A nanobody against a Pseudomonas transglycosylase and substrate-binding protein

We start with a nanobody that lies across a helix, a strand and several loops of its target, the bifunctional lytic transglycosylase/amino acid ABC transporter substrate-binding protein from Pseudomonas. Every structure and binding change you will see is a computational prediction, not an observation.

The target sequence: MQHNGRIVLSMILGALLATGTSHASSEAPVRIGFLEFPPFSYLDAQQQPQGSMLAFAKRLAEQAGLSVELTPYPPARLYHNLATGTTELTLGATGNPAISAHVLTGKEVIGWIDLRLYFRTGQAAPQLPQDLRGKRLLLIHGFTYWAPEARQLLDDPSLQLRLSKAHGHLAAIELLQRERSDYLLAYQPPVEEALAHSGQPALQGLTLHSLPVSLLLSRHSPRADELLARLEHAYSELKASGELQQWRQRMHLRTEQQASD

The starting nanobody, numbered sequentially rather than by an antibody scheme: QVQLVESGGGLVQAGGSLRLSCAASGSIFSNDTMGWYRQAPGKQRELVATIFGLYPLNYADSVKGRFTISRDNAKNTVYLQMNSLKPEDTAVYYCRHLKDGDYEITAYWGQGTQVTVSS

Predicted structure:
Amino acid sequence: MQHNGRIVLSMILGALLATGTSHASSEAPVRIGFLEFPPFSYLDAQQQPQGSMLAFAKRLAEQAGLSVELTPYPPARLYHNLATGTTELTLGATGNPAISAHVLTGKEVIGWIDLRLYFRTGQAAPQLPQDLRGKRLLLIHGFTYWAPEARQLLDDPSLQLRLSKAHGHLAAIELLQRERSDYLLAYQPPVEEALAHSGQPALQGLTLHSLPVSLLLSRHSPRADELLARLEHAYSELKASGELQQWRQRMHLRTEQQASD
Amino acid sequence: QVQLVESGGGLVQAGGSLRLSCAASGSIFSNDTMGWYRQAPGKQRELVATIFGLYPLNYADSVKGRFTISRDNAKNTVYLQMNSLKPEDTAVYYCRHLKDGDYEITAYWGQGTQVTVSS
């Protein structure tokens, strides 16, 4: 970081002066879709969008001079809405074949989310795939589990997996702890959130795949290229000012110094 | 109960094409995973392709670039377009539906359709 670090300090002061005014743009709000994925995104008890990733998305849009509309969807509906342009933006994992042809992907990796195979503490870690043969595997209802390592298990009938699902991460953890399943396939952030707030005992897990999270803009929005350019510029401004690092810490997102796809 | 009826199999020369269809009874929800599998005589049943909703999830390496899975939600039908067929593609092709119920996910299989590729 050359002399731009001193320029960044000046811009931080300027940004503080500019933060007192939120412009209600005459532009239509950016239509942002999200999944139930606490602590990053969820609906609270009053049905209001909450979560650290949505707060970051709002801040990013504000920096770009944009207002937002936040709408929750089940995963399949979110993917469909991105494919039609009904949803213009999501912050989500890259590489999903359901949407990859339909989105522009931001260049910056915001952070990483792990897909894990969970099991009870005190149990030996399974050797994959052979130790799963004939076992009960619990899934979270609504997720597609599109990552290759998940498909290698779920698409292989010779494993004779006994598949079931839970409606929500706390319910899944309770079923696993009460020995109603042998394993749970789930993403780390909502599992860790549910464990932290429930008093349930810890679980062990194997990471099957680490997924980069980026801006995903629908190619079917007539303003997709403009929105991506503005949002990426805003992202670079927050990065240069040091504000991005504060958001990553607040989200507890794992970052890699030399992240690669 | 989910019923799956495969059709479109037959005898074809190497290099030819076939389109398999799997008509599914049941829910109009497109959250369930559908797939094509195949079993040659004396071999284990193997993955060919899977689709979630309208979007392919997986292809076996042996068929990538030659086979395409697709779905028509209005017809509740999943297709397998098979191009550049080879004698090693000869097998019974099965449709599978992973039906997402209240808590259990149940696998339903069709009865299969024979594909024979002659050299």
């Amino acid at each position: 970081m050359q002399h731009n670090g001193r320029i960044v300090l000046s811009m931080i002061l300027g940004a503080l002066l500019a933060t007192g005014t939120s412009h209600a743009s005459s532009e239509a709000p950016v239509r942002i879709g999200f999944l139930e994925f606490p602590p990053f995104s969820y609906l609270d008890a009053q049905q209001q969008p909450q979560g650290s990733m949505l707060a970051f998305a709002k801040r990013l849009a504000e920096q770009a001079g944009l207002s937002v509309e936040l709408t929750p969807y089940p995963p399949a509906r979110l993917y469909h809405n991105l494919a039609t342009g009904t949803t213009e933006l999501t912050l989500g994992a890259t590489g999903n074949p359901a949407i990859s042809a339909h989105v522009l992907t931001g260049k910056e990796v915001i952070g990483w989310i792990d897909l894990r195979l969970y099991f009870r503490t005190g149990q030996a870690a399974p050797q994959l795939p052979q130790d799963l043969r004939g076992k009960r595997l619990l899934l979270i209802h609504g997720f597609t589990y599109w990552a290759p390592e998940a498909r290698q298990l779920l698409d292989d009938p010779s494993l004779q997996l006994r598949l079931s699902k839970a409606h929500g991460h706390l319910a899944a953890i309770e079923l696993l702890q009460r020995e109603r399943s042998d394993y749970l396939l789930a993403y780390q952030p909502p599992v860790e959130e549910a464990l932290a707030h429930s008093g349930q005992p810890a679980l062990q897990g194997l990471t099957l795949h680490s997924l980069p999270v980026s801006l995903l803009l629908s190619r079917h929005s007539p303003r997709a290229d403009e929105l991506l350019a503005r949002l990426e510029h805003a992202y670079s401004e927050l990065k240069a000012s040091g504000e991005l690092q504060q958001w990553r810490q607040r989200m507890h997102l794992r970052t890699e110094q030399q992240a690669s796809d | 109960q989910v019923q799956l009826v495969e059709s479109g199999g037959g005898l074809v020369q190497a290099g030819g094409s076939l389109r398999l269809s799997c008509a599914a009874s049941g829910s109009i929800f497109s959250n369930d995973t559908m797939g094509w599998y195949r079993q040659a005589p004396g071999k284990q049943r193997e993955l060919v392709a899977t689709i979630f909703g309208l979007y392919p999830l997986n292809y076996a390496d042996s068929v990538k670039g030659r086979f395409t899975i697709s779905r028509d939600n209005a017809k509740n039908t999943v297709y397998l377009q098979m191009n550049s067929l080879k004698p090693e593609d000869t097998a019974v092709y099965y449709c599978r539906h992973l039906k997402d119920g209240d808590y259990e996910i149940t696998a339903y299989w069709g009865q299969g359709t024979q594909v024979t590729v002659s050299s």

The binder's Y37, L47, T50 and N58 gather around the target's helical D155. CDR2 also reaches the target's A76, A98, T144, W146 and R151, while CDR3 runs along the strand from L163 to K165. Each mutant is built on the best design so far, the template, and compared with it.

1. The T50R + N58Y mutant shows much poorer predicted binding. In the template, both CDR2 residues hydrogen-bond to the target's D155, and N58 also rests against its R151. The mutant cannot be placed reliably, so we have no new contacts to read. Arginine might seem a natural partner for aspartate, but I would infer that these longer side chains crowd a site suited to short ones.

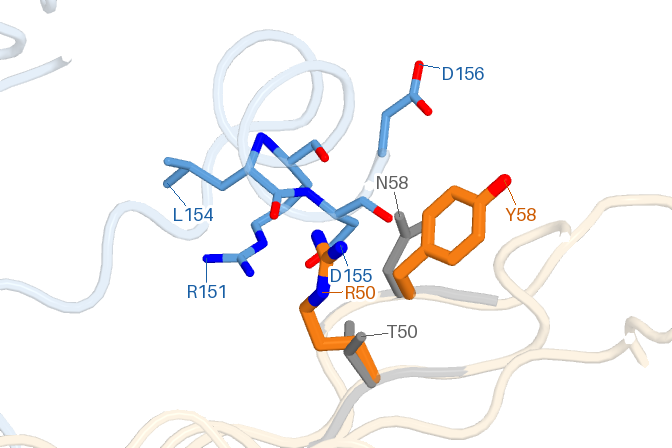
T50R + N58Y laid onto the template's pose near target R151, L154, D155 and D156, with old side chains gray, new ones orange and target residues blue. Here and below, any dashes link polar atoms that lie close in one sampled model; the text follows the consensus of the predictions, so the two can differ.

2. Next we model D102->W + Y103->E, and it appears to impair binding severely. In CDR3, the backbone of D102 hydrogen-bonds to the target's H167, and that of Y103 pairs with the backbone of K165. The mutant finds no dependable pose. Side chains influence a loop's shape, so these may disturb its backbone bonds, though we cannot say which change is responsible.

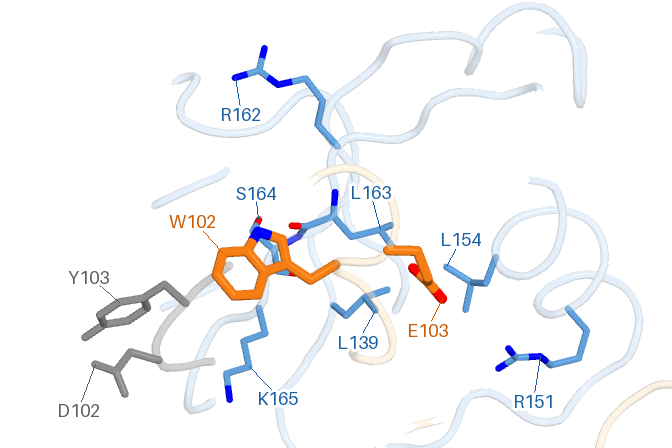
D102W + Y103E laid onto the template's pose, with target residues including L163, S164 and K165.

3. Mutant R96->H + I105->D behaves, in the model, as a badly compromised binder. In CDR3, R96 donates a hydrogen bond to the backbone of the target's L154, while I105 pairs its backbone with L163 and leans on that leucine. No convincing complex emerges. Histidine has less reach than arginine, and aspartate brings charge to a greasy contact, so either could be costly.

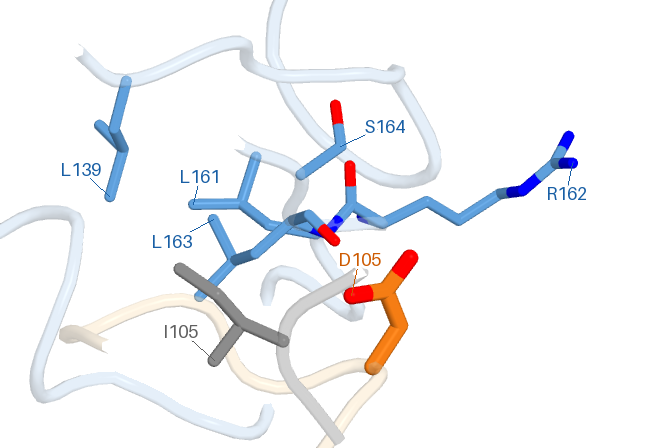
I105D laid onto the template's pose, near target L139 and L161 through S164.

4. If we make S30->D, binding is likely to be comparable. Neither serine nor aspartate holds a steady contact with the target from this CDR1 position. The added charge has no partner here, and we keep the template.

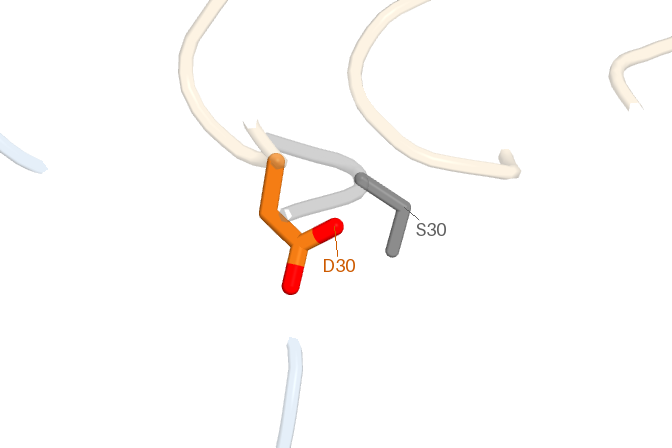
S30D, with no target residue close enough to draw.

5. For F52->I, the prediction is an improvement. This CDR2 phenylalanine touches the target's A76 and T144, and isoleucine keeps only T144. Losing a contact does not explain a gain, although a smaller, branched hydrophobe may let the loop settle more comfortably. This mutant becomes the template.

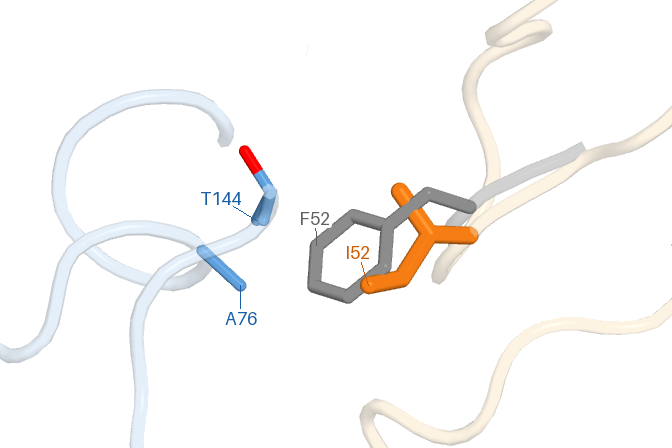
F52I beside target A76 and T144.

6. With N31->Y + Y55->G, the binder is likely tighter than the template. In CDR1, N31 only grazes the target's A76, whereas tyrosine reaches P74 and H141. In CDR2, Y55 lies against the target's A83 and A98, and glycine merely brushes A98. The new ring may add useful surface, or glycine may free the loop, and we cannot divide the credit. We carry both forward.

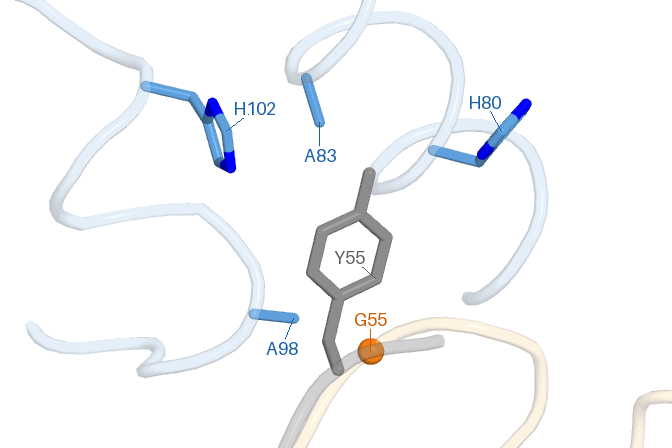
Y55G with target H80, A83, A98 and H102.

7. The L54->F mutant shows essentially unchanged predicted binding. This CDR2 leucine meets the target's H80, and phenylalanine spreads further, onto A76, Y79, A98, I99 and T144. Elsewhere, the binder's D100 gains a hydrogen bond to the target's H141, while I105 loses touch with S164. Notice that a broader footprint need not mean a better design. The template stays.

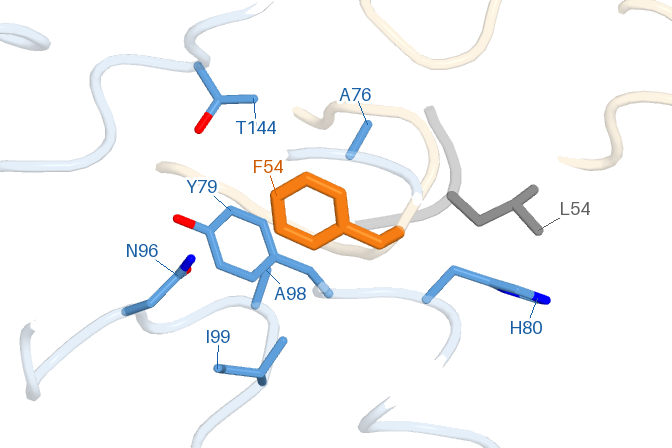
L54F among target A76, Y79, H80, N96, A98, I99 and T144.

8. Here we model L57->I + I105->L, and it appears to weaken binding greatly. In CDR2, residue 57 keeps the target's W146 and R151 but lets go of T144. In CDR3, residue 105 trades S164 for K165 and loses its backbone pairing with L163. New contacts from the binder's D102 and Y103 to the target's H167 do not compensate. Both changes only move a side-chain branch, which suggests that shape matters at one or both positions.

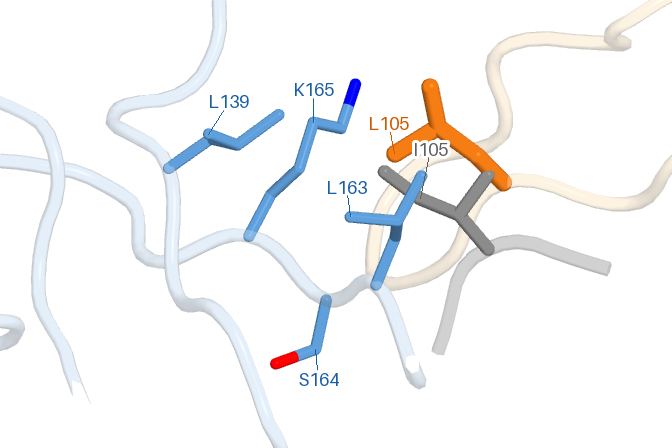
I105L with target L139, L163, S164 and K165.

9. Mutant P56->M is computed to be a far weaker binder. The template's CDR2 has a backbone hydrogen bond between this position and the target's A98, and with methionine the model loses confidence in the pose. Proline restricts the backbone, so it plausibly holds CDR2 in a shape that fits. Here the change stands alone, so we can attribute the loss.

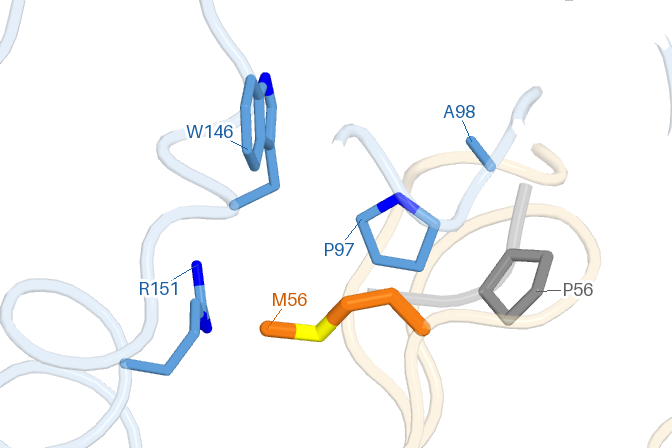
P56M near target P97, A98, W146 and R151.

10. If we make T50->D + I105->F, binding is likely to be much poorer. The binder's T50 hydrogen-bonds to the target's D155, and I105 sits along L163 and S164. We get no trustworthy pose for the mutant. One aspartate would be expected to repel another, and phenylalanine may be too bulky beside the strand, but the pair hides their separate costs.

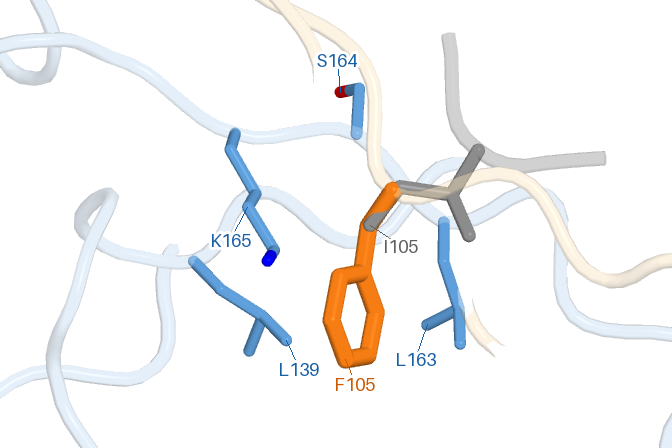
I105F near target L139, L163, S164 and K165.

11. For N58->R, the prediction is an impairment. The binder's asparagine touches the target's R151 and hydrogen-bonds to D155. Arginine stays against R151, bonds to its backbone and forms a salt bridge with D155. That sounds attractive, but the binder's T50 loses its own hydrogen bond to D155. I infer that the long side chain upsets the arrangement around this aspartate, so we retain N58.

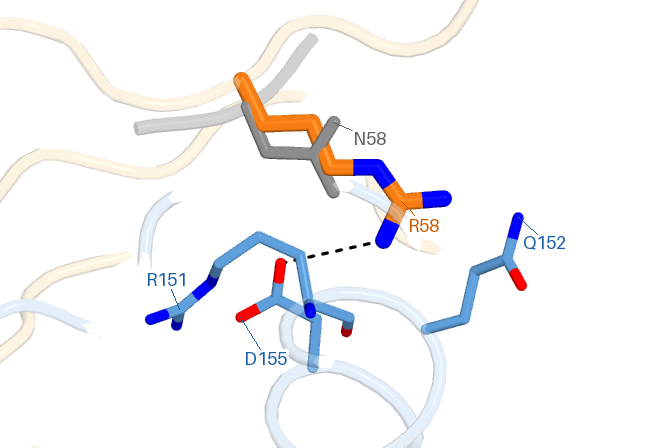
N58R with target R151, Q152 and D155.

12. With S30->D + L54->F, the binder is likely tighter than the template. The binder's S30 now skims the target's A76, and aspartate there forms a salt bridge with the helical R77. Residue 54 contacts H80 before and after. Each change was neutral alone, but S30->D was tested on an earlier template, where it found no partner. Since mutant 7 differs from this one only in lacking D30, the salt bridge is a plausible source of the gain, though it may depend on F54. Both enter the template.

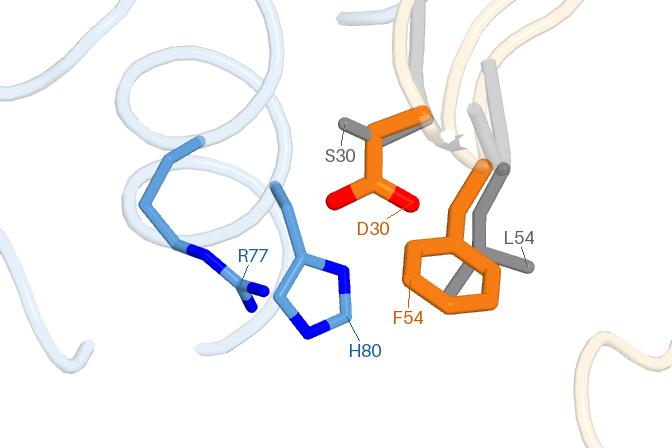
S30D + L54F with target R77 and H80.

13. The T50->S + P56->H mutant shows poorer predicted binding. Serine keeps the hydrogen bond to the target's D155 but loses threonine's snug contact with it. At binder position 56, contact shifts from the target's A98 to P97. Further away, the binder's Y103 loses its hydrogen bonds to S164 and the backbone of R180. The missing methyl, the missing proline ring, or both may loosen the fit.

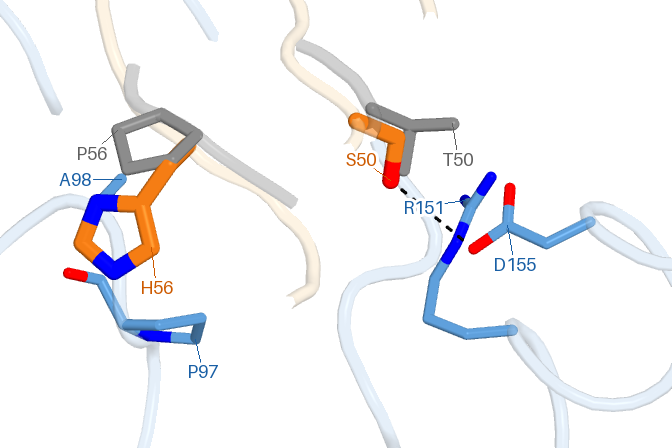
T50S + P56H with target P97, A98, R151 and D155.

14. Now we model G53->A + Y103->L, and it appears to impair binding heavily. In CDR2, G53 has a glancing contact with the target's A76, and alanine has no steady one. In CDR3, leucine preserves the backbone pairing with K165, but loses tyrosine's contact with S164 and its hydrogen bonds to S164 and the R180 backbone. The binder's Y31 and F54 pick up A76, while L57 leaves T144. Losing the hydroxyl is a reasonable explanation, but alanine may also distort CDR2.

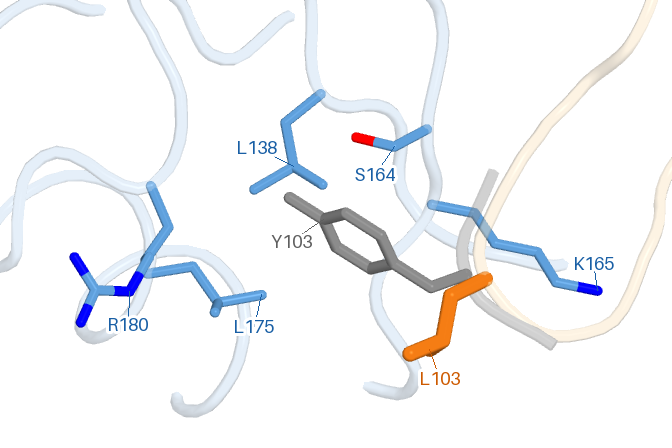
Y103L with target L138, S164, K165, L175 and R180.

The best design, then, is mutant 12, carrying S30->D + N31->Y + F52->I + L54->F + Y55->G. It is predicted to bind far better than the start, with a confidently modelled interface.

Its sequence: QVQLVESGGGLVQAGGSLRLSCAASGSIFDYDTMGWYRQAPGKQRELVATIIGFGPLNYADSVKGRFTISRDNAKNTVYLQMNSLKPEDTAVYYCRHLKDGDYEITAYWGQGTQVTVSS

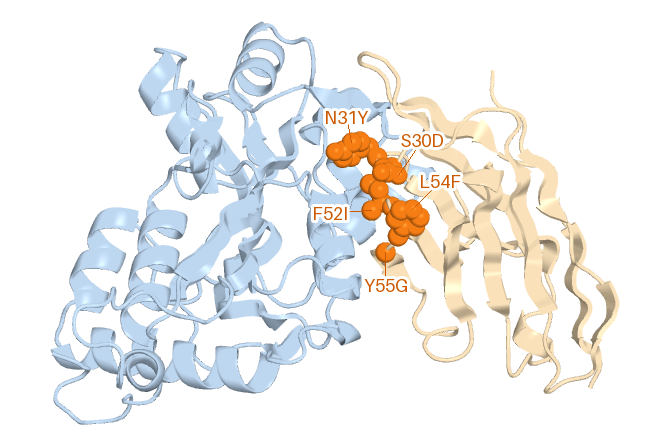
The whole final complex, with the target pale blue, the binder pale orange and side chains that differ from the start as orange spheres.

So what does this target want? Around its D155, the predictions favor short, neutral hydrogen-bonding side chains, the binder's T50 and N58, flanked by Y37 and L47. The binder's R96 reaches the neighboring L154 backbone, and W109 covers P157. Along the target's L163 to K165 strand, they favor backbone pairing through the binder's Y103 and I105, with tyrosine's hydroxyl available for hydrogen bonds, isoleucine against L163, and D100 offering a negative charge to K165.

The predicted gains come from CDR1 and CDR2. There the favored binder has an acid at 30 facing the target's R77, tyrosine at 31 against H141, isoleucine at 52 on T144, phenylalanine at 54 against H80, and glycine at 55. It keeps P56 beside A98 and L57 against T144, W146 and R151.

The predictions argue most directly against arginine at binder position 58 and methionine in place of P56. They also discourage replacing T50, Y103 or I105, although those were only changed in pairs. Above all, they caution against counting an extra contact or salt bridge as progress before checking what it displaces.